Biochemist: The target is an SLBB domain protein from Leptospira, possibly just one domain of it, and the binder is an 81-residue minibinder.

Target: MFLKITKYLVAGLIVSCFAFYLKEHPEIRNHIYTPEMIEVSIKGPVKHPGVYNLESGSTGRDLIEKAGGLLPGASVKIEENGLNQLLVDGQALDLGKR

Starting design: SHAFKEFITYHVYSVFVPEGLIPRLEANIAMYKEKRKSASGEELEEADFLIKGYERQYRYAKKNEEFALKLASEIVDFVEN

A model of the two together, with the target as the first chain:
């Protein structure tokens, strides 16, 4: 009984630590599987307008962050919920002018 | 035990499937399919573009989910036997 409980604790610890390690190290994780990538573009008042590659599950907010963030004093017309929406491959995010 | 299986499954699953991705994809696909019913012109094209994109991501995510659940089950069987 005591050895059986120890086996579960050791196995659980190994799995949780390894899972955490893989999530923190995408370069190693990608040897096991490659996540789907999407190509998206952004224009408007961001530091670096252009085309970016993101992992599936990325949002408009992630794209803005990847583009260096909004320019100082800039505001966007897109509502907060719109920026939290999942992106699709080939999508163009237009934050408006200036 | 049941708790052990759930714990292993949770951690293995989290490596291969981003948290919340599948239900968000399902919700988005359903929402745009509903919007598509009354859409026309550019609105229809945008809805179809988004549906196609989300469905592709969904297929990949479901394949990863299937792999993760199988792997988790194998780990549990190994430890319990």
């Amino acid at each position: 009984m005591f050895l059986k409980i120890t086996k579960y604790l050791v196995a659980g610890l190994i799995v949780s630590c390894f899972a955490f390690y893989l999530k923190e190290h995408p370069e190693i994780r990608n040897h096991i599987y490659t996540p789907e990538m999407i190509e998206v573009s952004i224009k408007g008042p961001v530091k670096h307008p252009g085309v970016y590659n993101l992992e599936s599950g990325s949002t408009g907010r992630d794209l803005i962050e990847k583009a260096g963030g909004l320019l100082p004093g800039a505001s966007v017309k897109i509502e907060e919920n719109g920026l939290n929406q999942l992106l699709v491959d080939g999508q163009a995010l237009d934050l408006g002018k200036r | 035990s049941h708790a052990f299986k759930e714990f292993i499954t949770y951690h293995v699953y989290s490596v291969f499937v981003p948290e919340g991705l599948i239900p968000r994809l399902e919700a988005n696909i359903a929402m745009y399919k509903e919007k598509r019913k009354s859409a026309s012109g550019e609105e229809l094209e945008e809805a179809d573009f988004l549906i196609k994109g989300y469905e592709r991501q969904y297929r990949y995510a479901k394949k990863n989910e299937e792999f993760a659940l199988k792997l988790a089950s194998e780990i549990v069987d190994f430890v319990e036997n």

How does the binder sit?

Structural biologist: Its first helix lays F4, F7, I8, V15 and F16 along a largely hydrophobic stretch of the target, from Y8 to Y33. The second reaches the target's N84, Q85 and L86. The third sets F49, L50 and Y54 against the loop around the target's V88, while binder Q57 meets target S56. Every structure here is modelled, and each effect on binding comes from calculation rather than experiment.

Biochemist: The first trial is I8K/F16K. What do those residues touch?

Structural biologist: Binder I8 rests on the target's V15, and F16 on its I32 and Y33. Predicted binding is much weaker. K8 finds no lasting partner, K16 keeps only I32, and the binder's F4 and F7 lose contacts too. Charges probably suit this greasy surface poorly, though the swaps aren't separated.

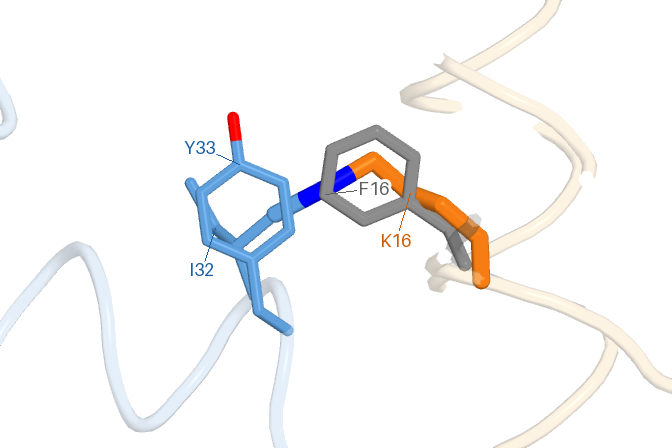
F16K near target I32 and Y33, with the old binder laid onto the new pose, the old side chain gray, the new one orange and target residues blue. These views use one predicted model apiece and draw its polar contacts as dashes; the text goes by what most predictions agree on, which may be fewer bonds.

Biochemist: What about F4E/V15A?

Structural biologist: F4 lies against the target's Y8 and A11, while binder V15 touches its A19, L22 and Y33. The calculation disfavors the pair. E4 makes no consistent contact, A15 only grazes Y33, and other first-helix contacts disappear. Both swaps remove hydrophobic surface, which is the likely cost.

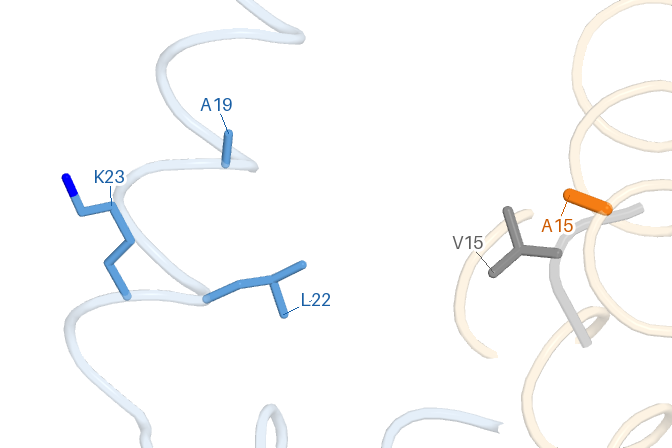
V15A with target A19, L22 and K23.

Biochemist: And Q57E?

Structural biologist: Binder Q57 hydrogen-bonds to the target's S56 and the backbone of its L87. The variant is expected to be a stronger binder and becomes the running best. E57 keeps S56 but trades L87 for the backbone of target G57, where a carboxylate may be well suited to accepting a hydrogen bond. The binder's F67 also gains the target's I32 and Y33, and binder R56 moves its salt bridge from target E36 to D89.

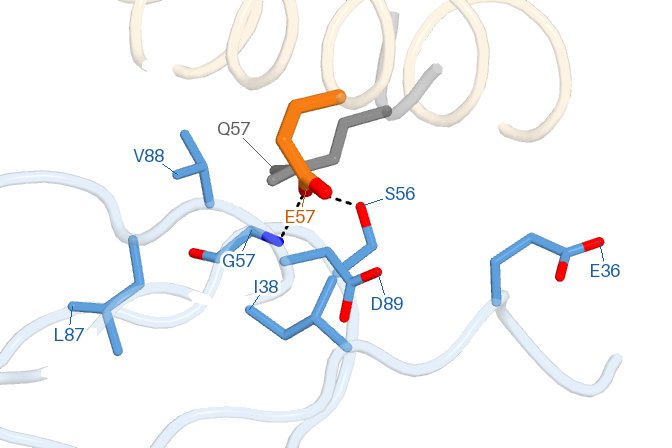
Q57E with target S56, G57, L87 and their neighbors.

Biochemist: With E57 in place, how does R24A fare?

Structural biologist: R24 hydrogen-bonds to the backbone of target N84 and leans on L86. Predicted affinity is essentially unchanged. Alanine loses that bond and just brushes L86, so the arginine seems to contribute little overall. The running best stays.

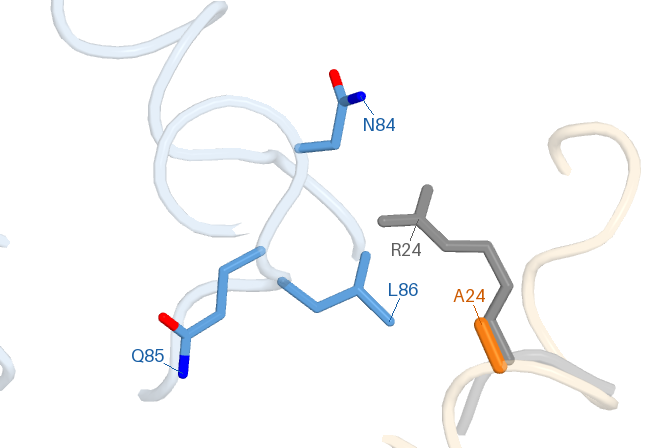
R24A with target N84, Q85 and L86.

Biochemist: Next is V15D/F49Y/E57Q.

Structural biologist: Binder V15 touches the target's A19, L22 and R29, F49 covers its V88 and Q91, and E57 bonds to its S56 and G57. The calculation strongly disfavors this set. It cannot place the binder reliably, so there are no new contacts to describe. Aspartate in a hydrophobic patch could be costly, but any of the swaps might contribute.

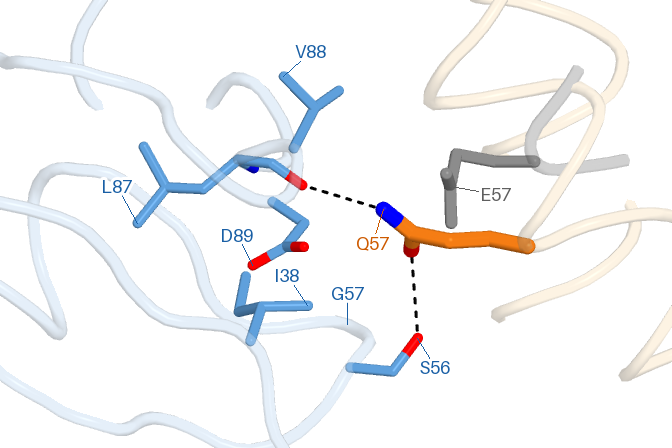
E57Q with target S56, G57, L87 and nearby residues.

Biochemist: What does R24L do?

Structural biologist: It replaces the arginine touching the target's N84 and L86. Predicted binding holds about level. Leucine sits against L86, a reasonable hydrophobic match, but that evidently offers no net advantage.

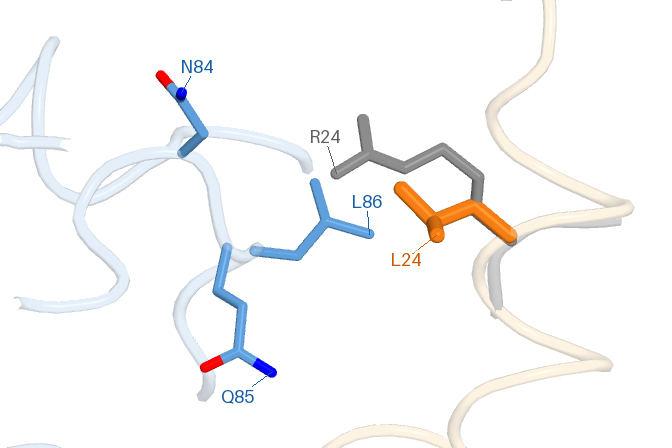
R24L with target N84, Q85 and L86.

Biochemist: How about F4Q?

Structural biologist: The F4 ring spans the target's Y8 and A11. This design is expected to be a weaker binder. Glutamine retains Y8 but not A11, and a new hydrogen bond from binder E80 to Y8 doesn't compensate. Together with the earlier F4E pairing, this suggests the site prefers a broad nonpolar face.

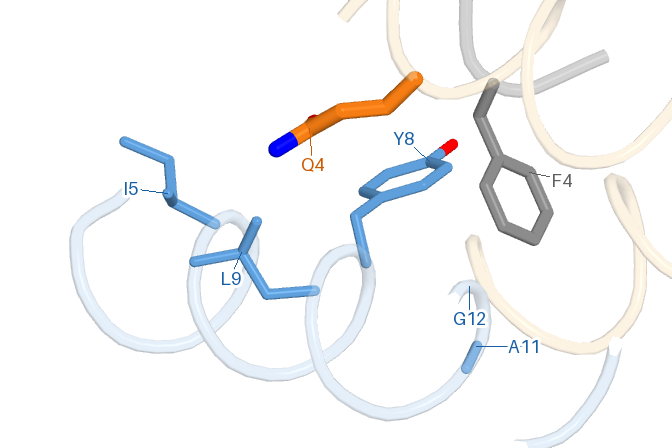
F4Q with target Y8, A11 and surrounding residues.

Biochemist: And F49M?

Structural biologist: F49 lies over the target's V88 and Q91. Predicted affinity is lower. Methionine holds no stable contact, although binder L50 regains target V88. Hydrophobicity alone seems insufficient here, and a flat, rigid ring probably covers this surface better than a flexible chain.

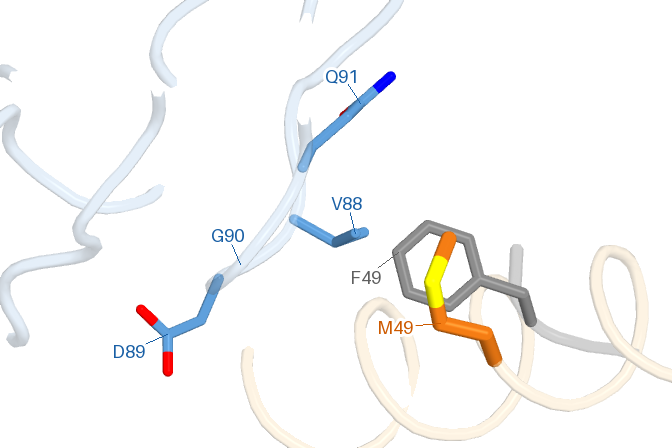
F49M with target V88, D89, G90 and Q91.

Biochemist: What happens with R24M?

Structural biologist: Again the arginine's partners are target N84 and L86. The calculation has no real preference. Methionine touches L86 as leucine does. With alanine also tolerated, the position appears indifferent to side-chain size, and R24 stays.

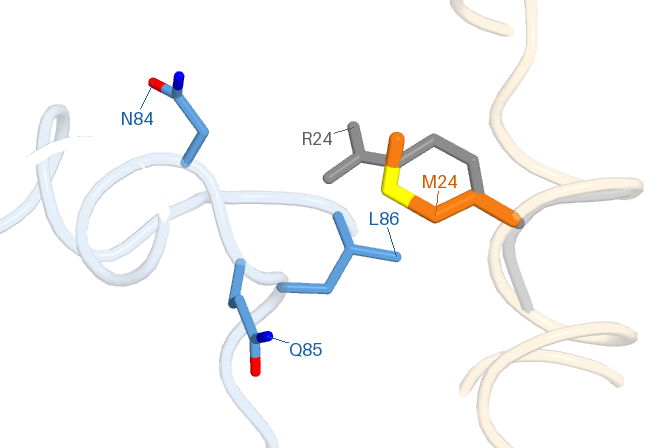
R24M with target N84, Q85 and L86.

Biochemist: Then comes R56K.

Structural biologist: Binder R56 lies against target D89 and forms a salt bridge with it. Predicted binding is about the same. Lysine preserves the bridge, so either positive side chain seems to serve. The running best keeps arginine.

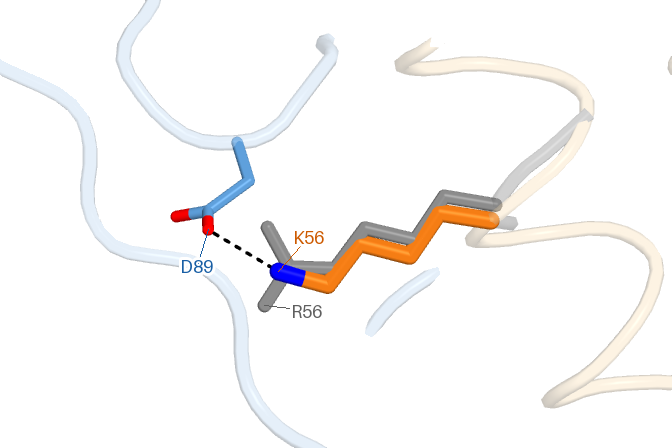
R56K with target D89.

Biochemist: What about F16M?

Structural biologist: F16 nestles against the target's R29, I32 and Y33. Predicted affinity hardly moves. M16 touches Y33 and hydrogen-bonds to it through the backbone, while binder F67 loses I32 and Y33. Small gains along the third helix may offset that. Methionine is tolerated here, unlike at position 49, but isn't carried forward.

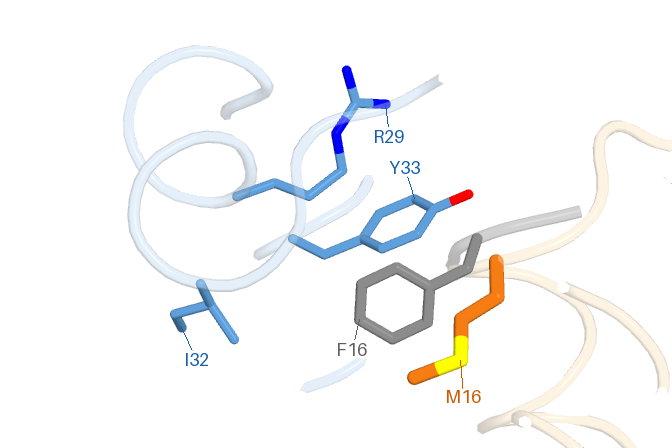
F16M with target R29, I32 and Y33.

Biochemist: How does E57Y/N64L turn out?

Structural biologist: Binder E57 bonds to the target's S56 and G57, and N64 to its Y33. This is expected to be a far weaker binder. Y57 still hydrogen-bonds, to the backbones of S56 and G57, while L64 touches Y33 without a bond. Binder V15 and F16 lose target R29, and L21 loses L86. Lost charge, added bulk or the missing Y33 bond could each be responsible.

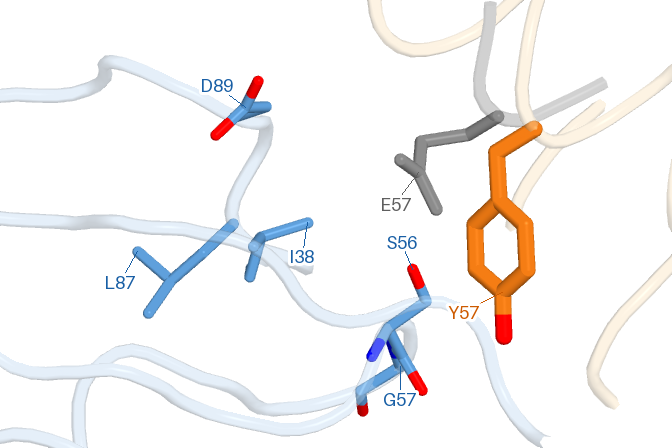
E57Y with target S56, G57, L87 and their neighbors.

Biochemist: And R56S?

Structural biologist: Binder R56 supplies the salt bridge to target D89. Predicted affinity is much lower. Serine has no regular partner and the pose shifts, with binder F16 leaving target I32 and Y33, and L21 leaving L86. Since lysine is tolerated, a long, positive side chain here probably helps hold the binder in register.

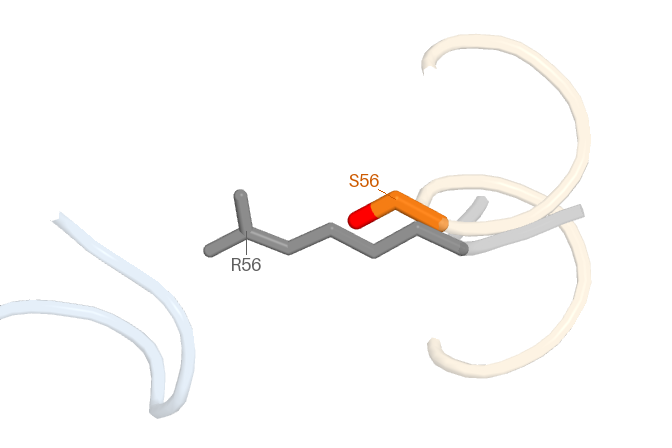
R56S with the old binder laid onto the new pose and no target residue near enough to draw.

Biochemist: The next trial is L50F/E55K.

Structural biologist: L50 only skims the target's V88 and Q91, and E55 has no settled contact. The calculation favors the pair, which joins E57 in the running best. F50 now rests firmly on V88 and Q91, while K55 still has no partner. The larger ring plausibly fills spare room beside F49, but neither swap appears alone, and the charge reversal could also matter.

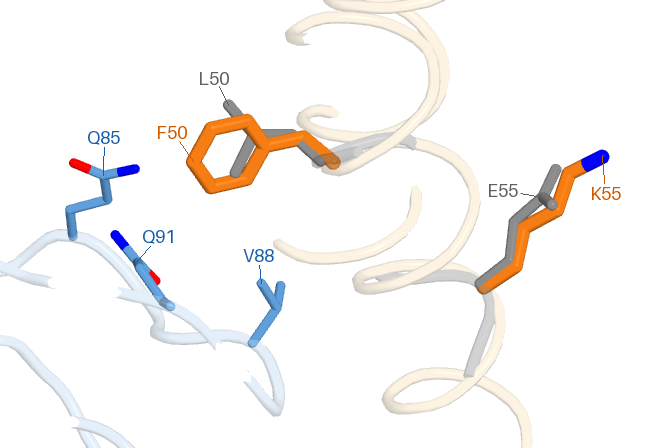
L50F and E55K with target Q85, V88 and Q91.

Biochemist: What does D77K do on that background?

Structural biologist: Binder D77 makes no sustained contact with the target. Predicted binding is effectively unchanged. K77 makes none either, so this charge is probably too remote to matter. D77 remains.

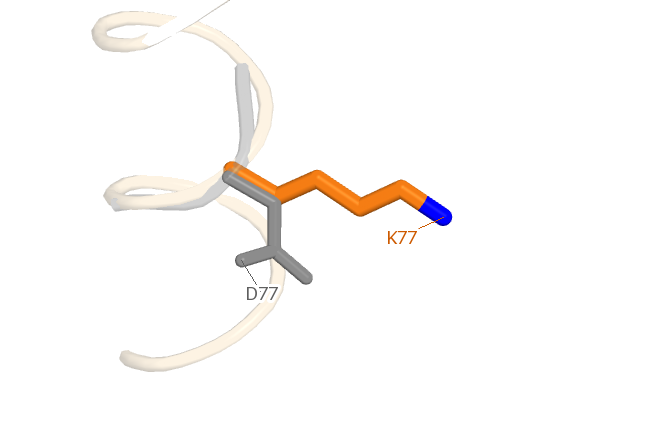
D77K, with no target residue near enough to draw.

Biochemist: How about S14G/R24K/L25W?

Structural biologist: S14 hydrogen-bonds to the target's K23, R24 reaches its N84 and L86, and L25 also touches L86. Predicted binding is far weaker. G14 and K24 scarcely reach K23 and L86, respectively, while W25 presses against target G57 and L86. Binder Y60 loses target S56, and K63 loses its salt bridge to target E36. Given position 24's tolerance, I suspect helix-loosening glycine or crowding by tryptophan, though neither is isolated.

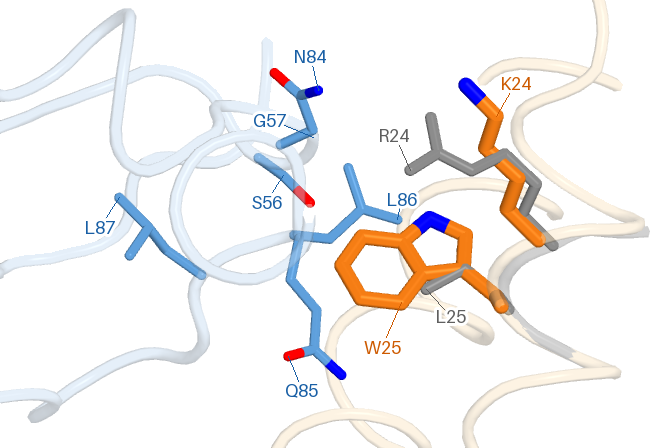
L25W and R24K with target G57, N84, L86 and nearby residues.

Biochemist: And E57Q by itself?

Structural biologist: Binder E57 hydrogen-bonds to target S56 and the G57 backbone. The reversal is heavily disfavored by the calculation. Glutamine keeps S56 but returns to the backbone of target L87, and the binder's Y60 and K63 again lose target S56 and E36. New contacts elsewhere don't make up for it. The side chains are nearly the same size, so the preference likely reflects glutamate's charge and hydrogen-bonding pattern.

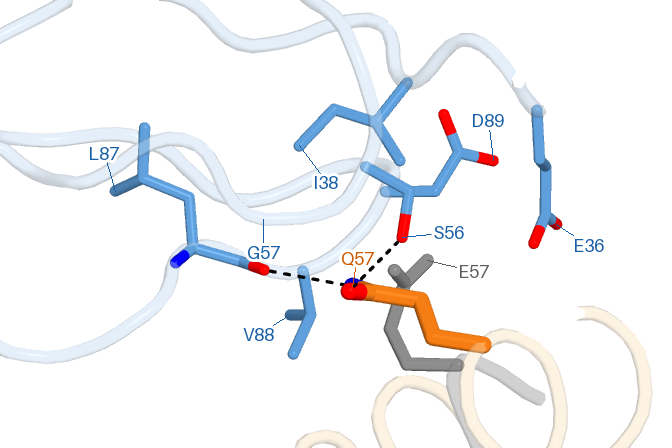
E57Q with target E36, S56, G57, L87 and their neighbors.

Biochemist: What about N28L?

Structural biologist: In the running best, N28 makes only glancing contact with target L86. Predicted affinity stays about where it is. Leucine sits more fully against L86, but as at position 24, nonpolar contact there seems to earn little. N28 is kept.

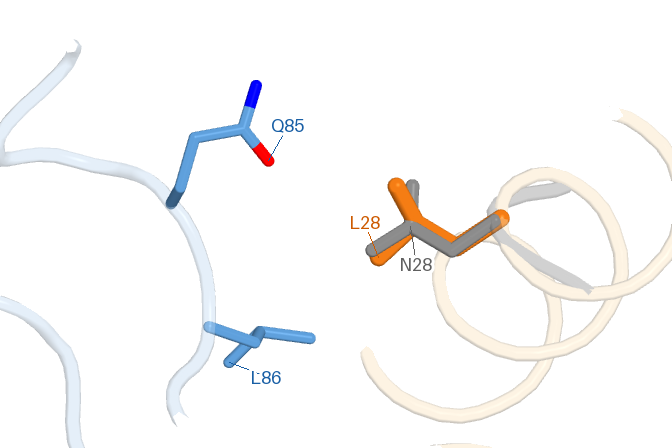
N28L with target Q85 and L86.

Biochemist: And L25A/A27E/R56K?

Structural biologist: L25 touches target L86, A27 has no regular partner, and binder R56 pairs with target D89. Predicted binding is stronger, and all three swaps are carried forward. A25 only brushes L86, E27 stays free, and K56 keeps the salt bridge. Binder N28 regains a hydrogen bond to target Q85, while E57 loses its bond to target S56. A smaller residue at 25 may let the second helix settle, but the contacts don't clearly explain the gain. R56K alone was neutral on an earlier background, and the other swaps aren't isolated.

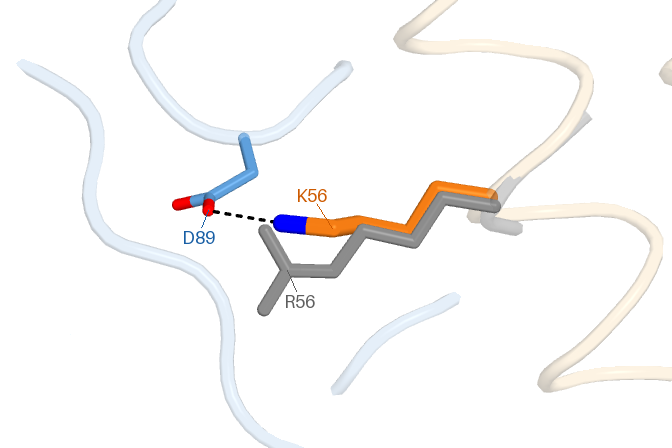
R56K with target D89.

Biochemist: Which design is best overall?

Structural biologist: That one, carrying L25A/A27E/L50F/E55K/R56K/Q57E. It is expected to be a much stronger binder than the start, and its interface is modelled with confidence.

Final design: SHAFKEFITYHVYSVFVPEGLIPRAEENIAMYKEKRKSASGEELEEADFFIKGYKKEYRYAKKNEEFALKLASEIVDFVEN

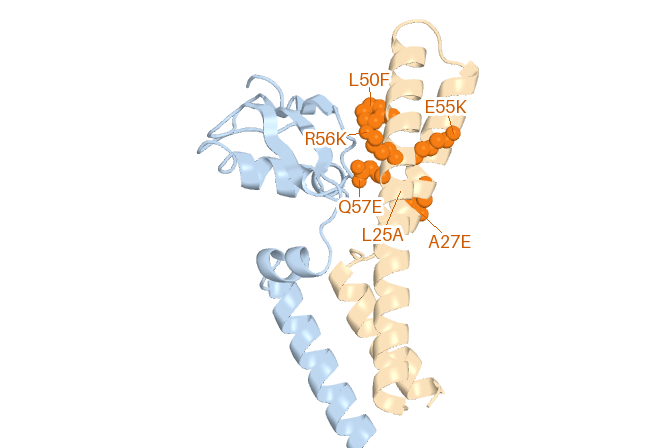
The whole final complex, with the target pale blue, the binder pale orange and side chains that differ from the start as orange spheres.

Biochemist: So what does this target want from a binder?

Structural biologist: The predictions favor a hydrophobic first helix, with phenylalanine at binder position 4 against the target's Y8 and A11, and phenylalanine or methionine at 16 by its Y33. Nonpolar residues at 8 and 15 also look useful, though that evidence comes from combined swaps.

On the third helix, they favor phenylalanine at 49, and probably at 50, over the target's V88 and Q91. Binder position 56 does best with lysine or arginine facing target D89, and 57 with glutamate at the backbone of target G57. Binder Y54, Y60, K63, N64 and F67 extend the modelled interface, but none is varied alone. Positions 24, 28 and 77 tolerate the single swaps tried.

The calculations argue against glutamine at 4 or 57, methionine at 49 and serine at 56. Less certainly, they discourage charges on the first helix's hydrophobic face, glycine at 14, bulk at 25 or 57, and leucine at 64.